# Nanobody variants against the toxin RelE

The target is the addiction module toxin RelE from the Parcubacteria group, possibly one domain of it: MAYSIRPLVSFERTLRKLDKQIARRVIEKLEALAENPGIIGSSMANLPKDLSGLHKVRVGDLRVFFWVDHRKEEIVPYVVDRRDIMYKNLYRGK

The starting nanobody is: EVQLVESGGGVVQPGGSLRLSCAASGFTFGFAVDAWYRQAAGIERELIASIEIGGSTDYVDSVKGRFTISRDNSENTMYLQMNSLRAEDTGLYYCAREPIPPDGTAYWGQGTLVTVSS

Backbone model:
């Protein structure tokens, strides 16, 4: 059974800044992962506690960050980022 | 244990100013959309101002140009500067962070009361 996709407000705001064609490609990638969640690899290491369990994938030169909840069968998109700004934010409180 | 403490409310005349503060412990501002809400009597709580992870702000039309949201990540504190206050701004003001995994719980404090009356 395909997972559902429950985007955060944070994700929707970063998606809104993208050109429509690029935003569609991001959504299609997330839909593909939701249809085949077994291909999602390990979560990122060494994250702040608030962000524990976060995953990433690439879509062109963008990075899409999301959580996976296997019990609820749900993908939760968090942000989409063209540059490595998210890595700087992820480690700012270390 | 998560705590949110709103402060800075009070009684002020129309046209006046107040600065609200929100101190958080047990979670961190800046990792999601952080926001101020208000609740007038008999009305559901409404979002009025938000600040994104990257620092961009957004406001409902009724407060644009009068209210300014800001965040001090070193103090884990969020602010709302309210200028040119009007009677319709009266209400109970709350701060919040968008709930995110793994703990998807919405947390609210007690709120801080703003009364705009002559």
């Amino acid at each position: 059974m395909a997972y559902s996709i429950r985007p955060l407000v944070s994700f929707e705001r970063t998606l809104r800044k993208l050109d429509k064609q690029i935003a569609r490609r991001v959504i299609e990638k997330l839909e593909a992962l939701a249809e085949n969640p077994g291909i999602i690899g390990s979560s990122m290491a060494n994250l702040p506690k608030d962000l524990s369990g976060l995953h990433k994938v690439r879509v062109g030169d963008l990075r899409v960050f999301f959580w996976v909840d296997h019990r609820k069968e749900e993908i939760v998109p968090y942000v989409v980022d063209r540059r490595d700004i998210m890595y700087k934010n992820l480690y700012r409180g270390k | 244990e998560v705590q949110l403490v709103e402060s800075g409310g009070g009684v002020v005349q129309p046209g006046g100013s107040l600065r609200l503060s929100c101190a958080a412990s047990g979670f961190t501002f800046g990792f999601a959309v952080d926001a101020w809400y208000r609740q007038a009597a008999g009305i559901e709580r409404e979002l009025i101002a938000s600040i994104e992870i990257g620092g961009s702000t957004d406001y409902v039309d009724s407060v644009k140009g009068r209210f300014t949201i800001s965040r001090d990540n070193s103090e884990n504190t969020m602010y709302l500067q309210m200028n040119s206050l009007r009677a319709e701004d009266t209400g109970l003001y709350y701060c919040a962070r968008e709930p995110i995994p793994p703990d998807g719980t919405a947390y609210w404090g007690q709120g801080t009361l703003v009364t705009v009356s002559s």

The site spans the target's helical residues V9 to K17, a loop around D50, strand residues W67 and Y78, and a stretch near N89. Numbering is sequential along each chain and follows no antibody scheme. Every structure and outcome here comes from computation, with no affinity measured. Each step makes one replacement in the running best binder, initially the starting nanobody.

## CDR1 and the tip of CDR3

What does G30S do in CDR1?

It scores far below the starting design. The glycine only grazes target R92, and the serine variant has no reliable pose. The loop may need glycine's backbone freedom, though the contacts cannot establish this.

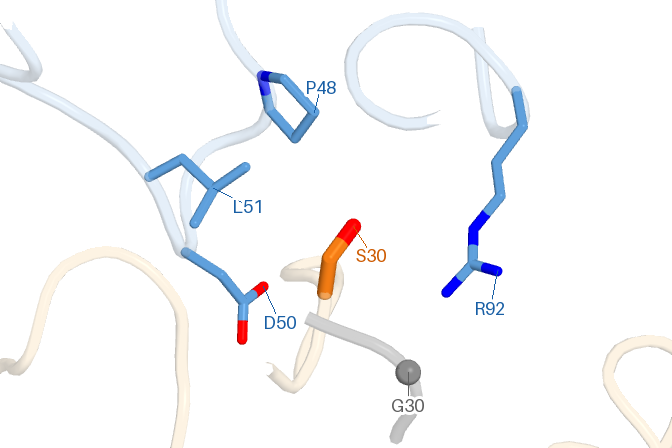
G30S laid onto the earlier pose, with the old side chain gray, the new one orange, and target P48, D50, L51 and R92 blue. Only one of the repeated predictions is pictured each time, with dashes for its possible hydrogen bonds; the text goes by what most predictions agree on, which may be fewer bonds.

How does the nearby A32S fare?

The calculation strongly disfavors it. Alanine makes marginal contact with target S10, and with serine the binder cannot be placed confidently. Perhaps the added hydroxyl disturbs the loop's shape.

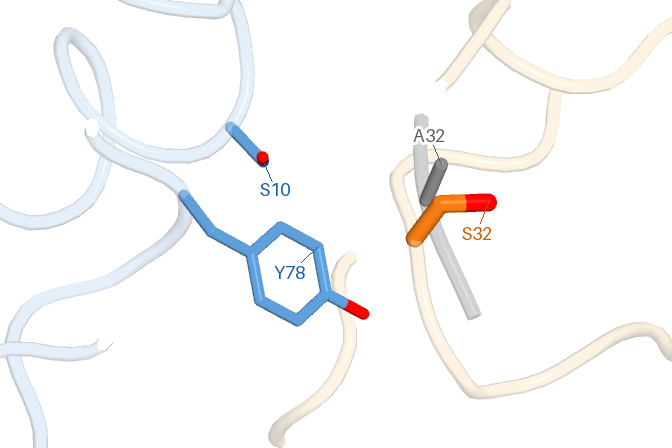
A32S beside target S10 and Y78.

What happens with P101G in CDR3?

It scores level with the start, so proline stays. The ring rests against target W67 and V76, whereas glycine only skims them and L8. Elsewhere, binder F31 and I53 gain packing on target M86 while binder T28 loses its hydrogen bonds to target D50, changes that may cancel.

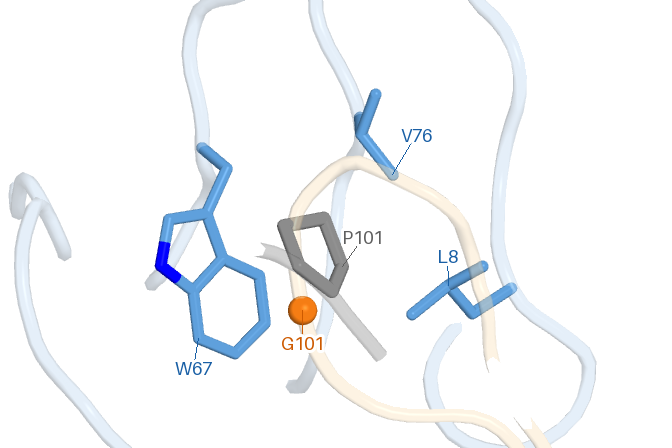
P101G with target L8, W67 and V76.

What about D34M, at the end of CDR1?

It scores above the start and becomes the running best. Neither side chain touches the target steadily, but the pose shifts. Binder F31 trades target P48 and D50 for F65 and Y78, and binder T28 meets target L51. The benefit is probably indirect, with an uncharged residue changing how CDR1 sits.

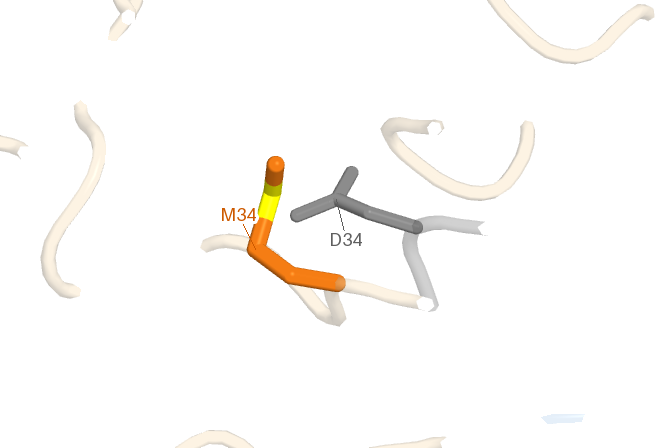
D34M, with no target residue near enough to draw.

## Binder positions 31 and 98

How does the larger ring of F31W compare?

It scores below the running best. Phenylalanine lies among target L51, F65, Y78, M86, N89 and L90, a mostly hydrophobic pocket. Tryptophan keeps the backbone hydrogen bond to Y78 and reaches target L54, but no longer packs against Y78, which suggests a poorer fit.

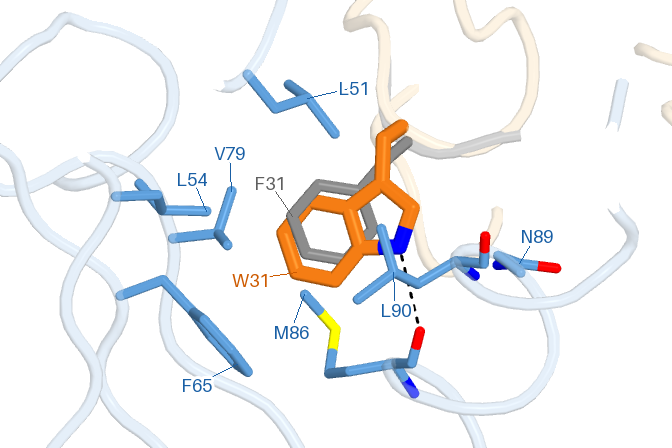
F31W among target L51, L54, F65, M86, N89 and L90.

What follows from E98T in CDR3?

This replacement is expected to hurt. Glutamate forms a salt bridge with target R13, while the shorter, neutral threonine only brushes R13 and S10. Losing the charge pair is the likely cost.

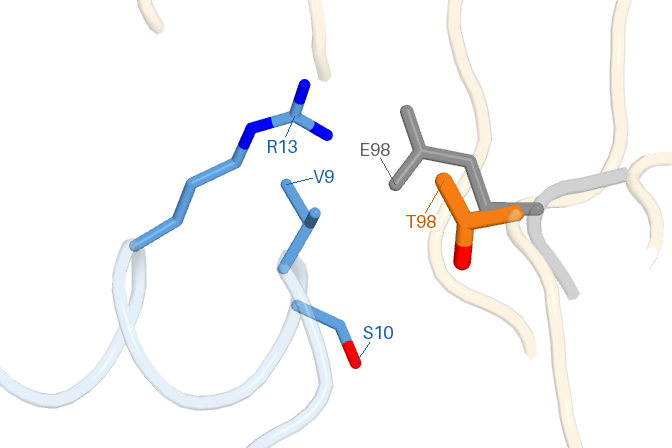
E98T near target V9, S10 and R13.

Where does F31L rank?

It scores far below the running best. Leucine retains much of the pocket and the backbone hydrogen bond, but loses packing against target F65 and Y78. Those aromatic residues seem to suit a broad, flat ring better than an aliphatic group.

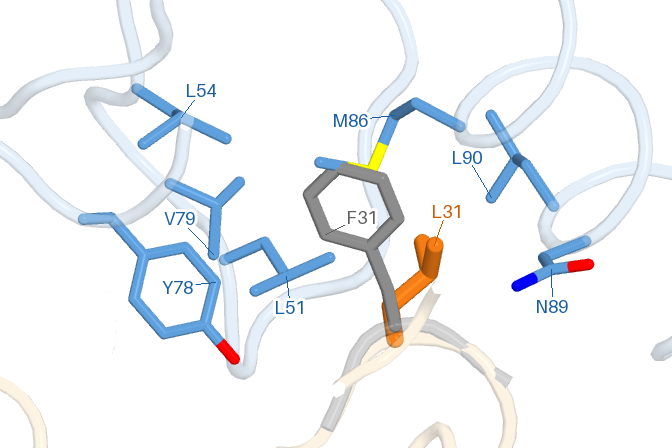
F31L among target L51, Y78, M86, N89 and L90.

And F31E, which brings a charge?

It is predicted to destabilize the complex greatly. Phenylalanine's seat in the pocket gives way to no dependable pose, plausibly because burying a carboxylate among nonpolar side chains is costly.

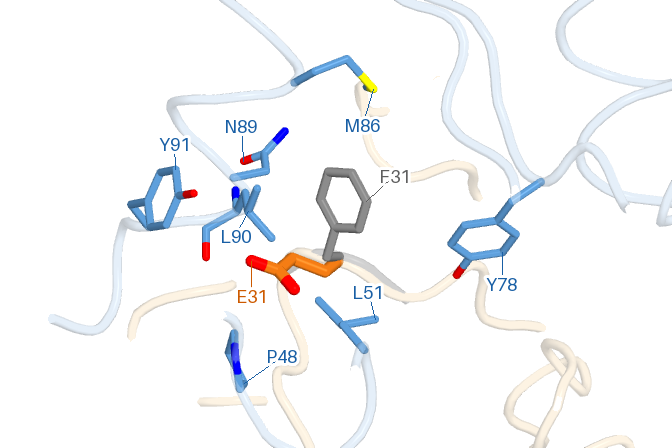
F31E laid onto the earlier pose, with target L51, Y78, M86, N89 and L90.

## Across the three CDRs

What does P101V change in CDR3?

Valine is disfavored by the calculation. Like proline, it leans on target W67, and binder P102 now does too, so the contacts do not explain the drop.

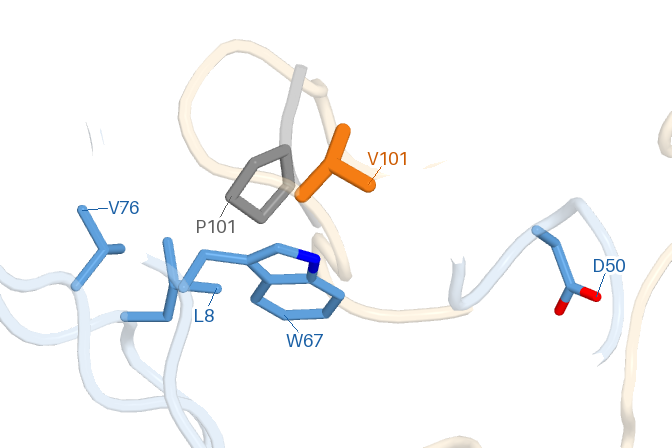
P101V with target L8, D50, W67 and V76.

How does CDR1 respond to F27N?

The variant scores far below the running best. Phenylalanine hardly touches target D50, yet with asparagine no trustworthy pose emerges. The ring may support CDR1 from within the binder.

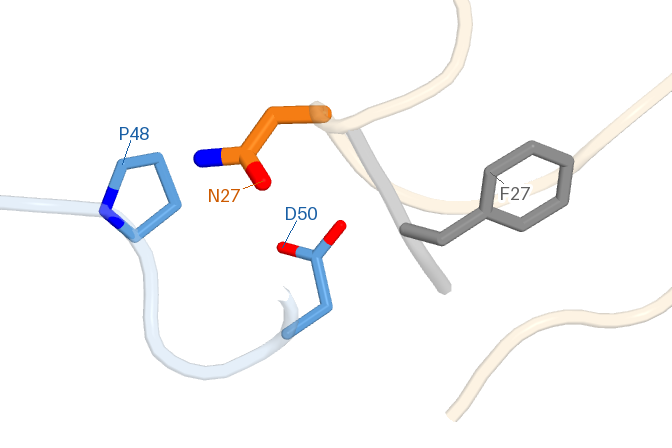
F27N laid onto the earlier pose, near target P48 and D50.

What is the effect of F31I?

It is expected to hurt badly. Isoleucine, like leucine, keeps the backbone hydrogen bond but gives up packing on target F65 and Y78. Binder T28 also loses a hydrogen bond to target D50. Hydrophobicity alone again appears insufficient for this pocket.

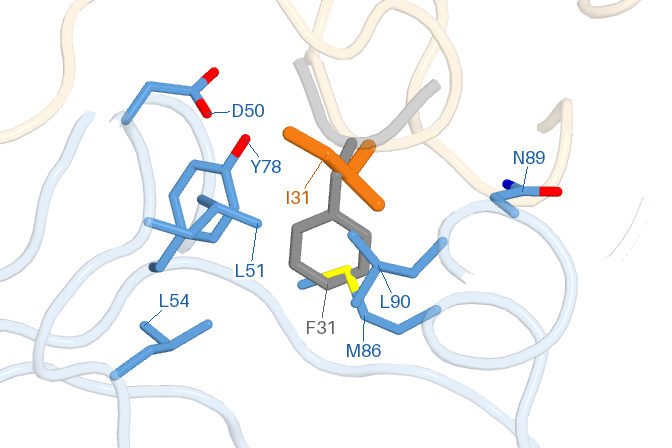
F31I among target D50, L51, Y78, M86, N89 and L90.

What comes of D58F in CDR2?

It scores about the same and is not kept. A salt bridge with target R16 gives way to a glancing contact with target R13. R13 also loses its salt bridge to binder E98 but gains a hydrogen bond with binder S50, which may partly compensate.

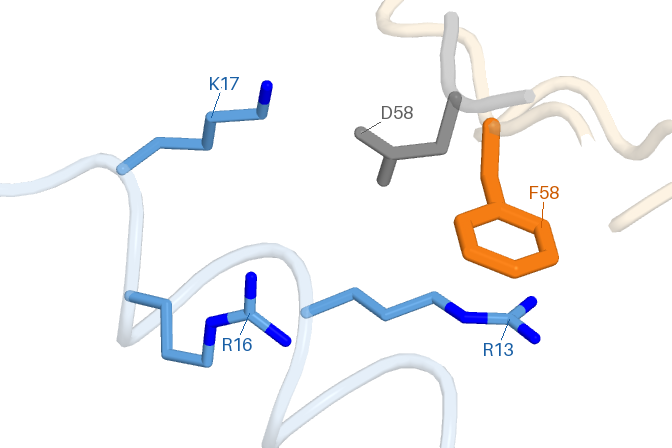
D58F beside target R13, R16 and K17.

How does T28P fare in CDR1?

The calculation heavily disfavors it. Proline preserves threonine's packing against target P48 and L51 but, having neither a hydroxyl nor a backbone NH, loses the hydrogen bonds to target D50. A new salt bridge from binder R97 to D50 apparently cannot substitute for them.

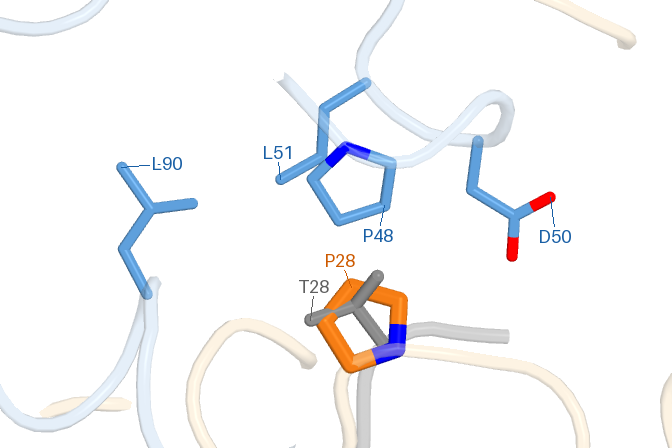
T28P with target P48, D50, L51 and L90.

## CDR3 and the start of CDR1

What does P101G do with the binder's M34 in place?

It is predicted to stabilize the complex, making D34M/P101G the running best. Proline's packing on target W67 dwindles to a light touch, but binder P102 gains a backbone hydrogen bond to target R6, and binder L47 and E98 settle against target R13. Glycine may let CDR3 adjust to the shifted pose. The same replacement is neutral in the earlier step, so its value seems to depend on the surrounding design.

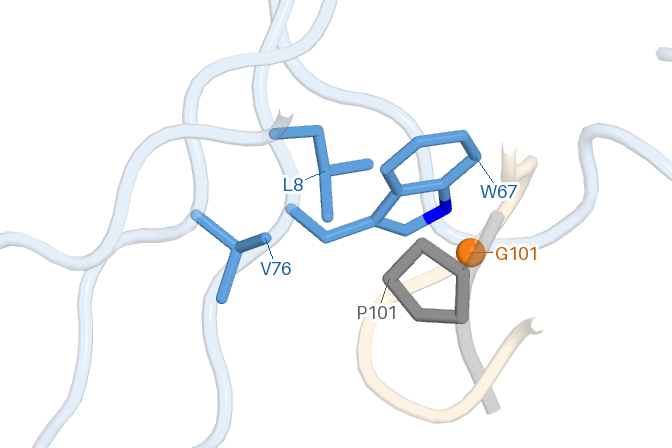
P101G beside target L8, W67 and V76.

How does F27N compare in this background?

It again scores far below the running best. Position 27 merely exchanges a faint contact with target D50 for one with P48. However, binder T28 loses its backbone hydrogen bond to D50 and binder F31 leaves target F65, consistent with F27 holding the loop in shape.

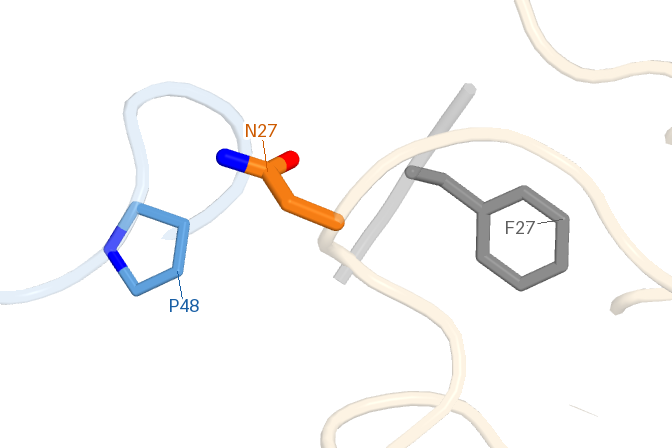
F27N near target P48, with the old binder laid onto the new pose.

What about E98I in CDR3?

Isoleucine is strongly disfavored. It keeps glutamate's packing against target V9 and adds S10, but loses both the packing and the salt bridge with target R13. As with threonine, the missing charge is a likely cause.

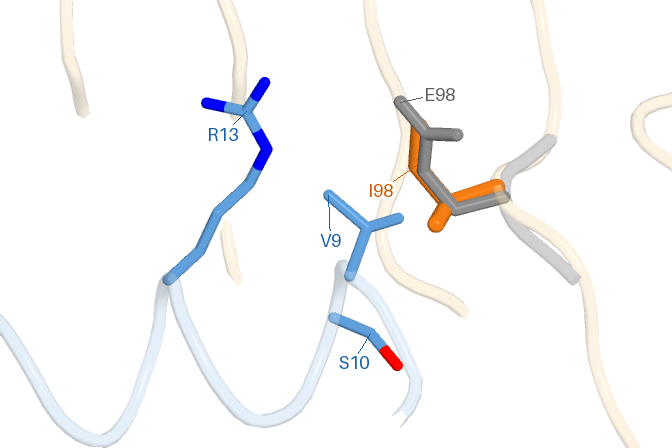
E98I near target V9, S10 and R13.

Where does I100L rank?

It scores on a par with the running best, and isoleucine stays. Both isomers rest on target W67 and Y78. Leucine also reaches target L51, while binder L47 and E98 lose packing on target R13. This patch appears to accept either shape.

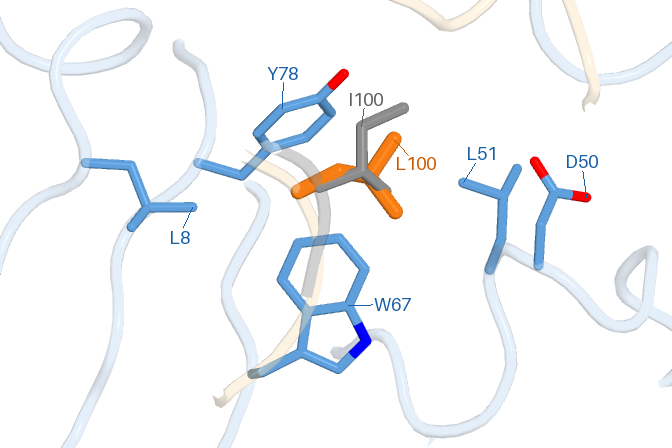
I100L with target L8, D50, L51, W67 and Y78.

What happens with F27K?

Lysine is expected to hurt severely. It only grazes target P48, as phenylalanine does D50. Binder R97 gains a salt bridge to D50, but binder T28 loses its backbone hydrogen bond there and binder F31 parts from target F65. The resemblance to F27N again suggests lost support for CDR1.

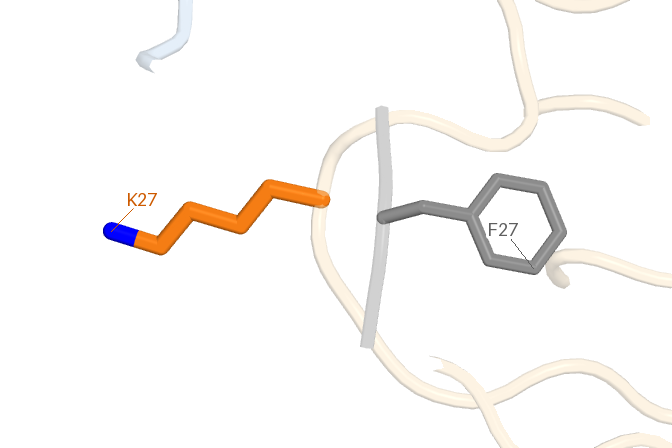
F27K, with the old binder laid onto the new pose and no target residue near enough to draw.

## The whole interface

The best design overall is D34M/P101G, which scores far above the start and has a confidently predicted interface: EVQLVESGGGVVQPGGSLRLSCAASGFTFGFAVMAWYRQAAGIERELIASIEIGGSTDYVDSVKGRFTISRDNSENTMYLQMNSLRAEDTGLYYCAREPIGPDGTAYWGQGTLVTVSS

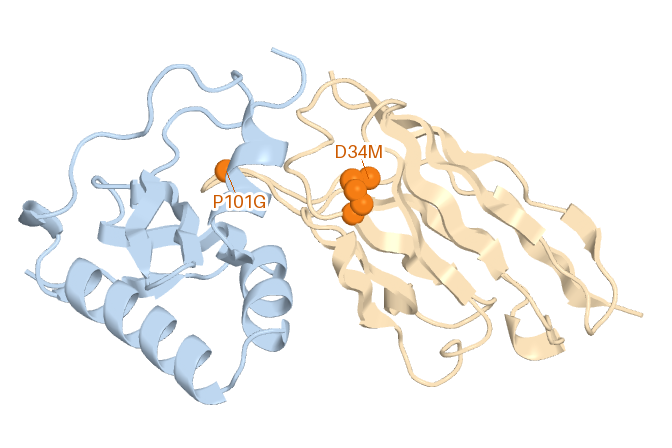
The final complex, with the target pale blue, the binder pale orange and D34M/P101G as orange spheres.

What does this target want from a binder?

The predictions favor phenylalanine at binder position 31, in the pocket lined by target L51, F65, Y78, M86 and L90. They also favor threonine at 28, hydrogen-bonding to target D50, and glutamate at 98, pairing with target R13. Either isoleucine or leucine serves at binder position 100, against target W67 and Y78.

Binder residues with little direct contact matter too, probably by shaping the loops. The calculation prefers F27, G30, A32 and M34, along with G101 once M34 is present. It disfavors a larger ring, an aliphatic group or an acid at 31, proline at 28, and loss of the charge at 98. It also weighs against asparagine or lysine at 27, serine at 30 or 32, and valine at 101.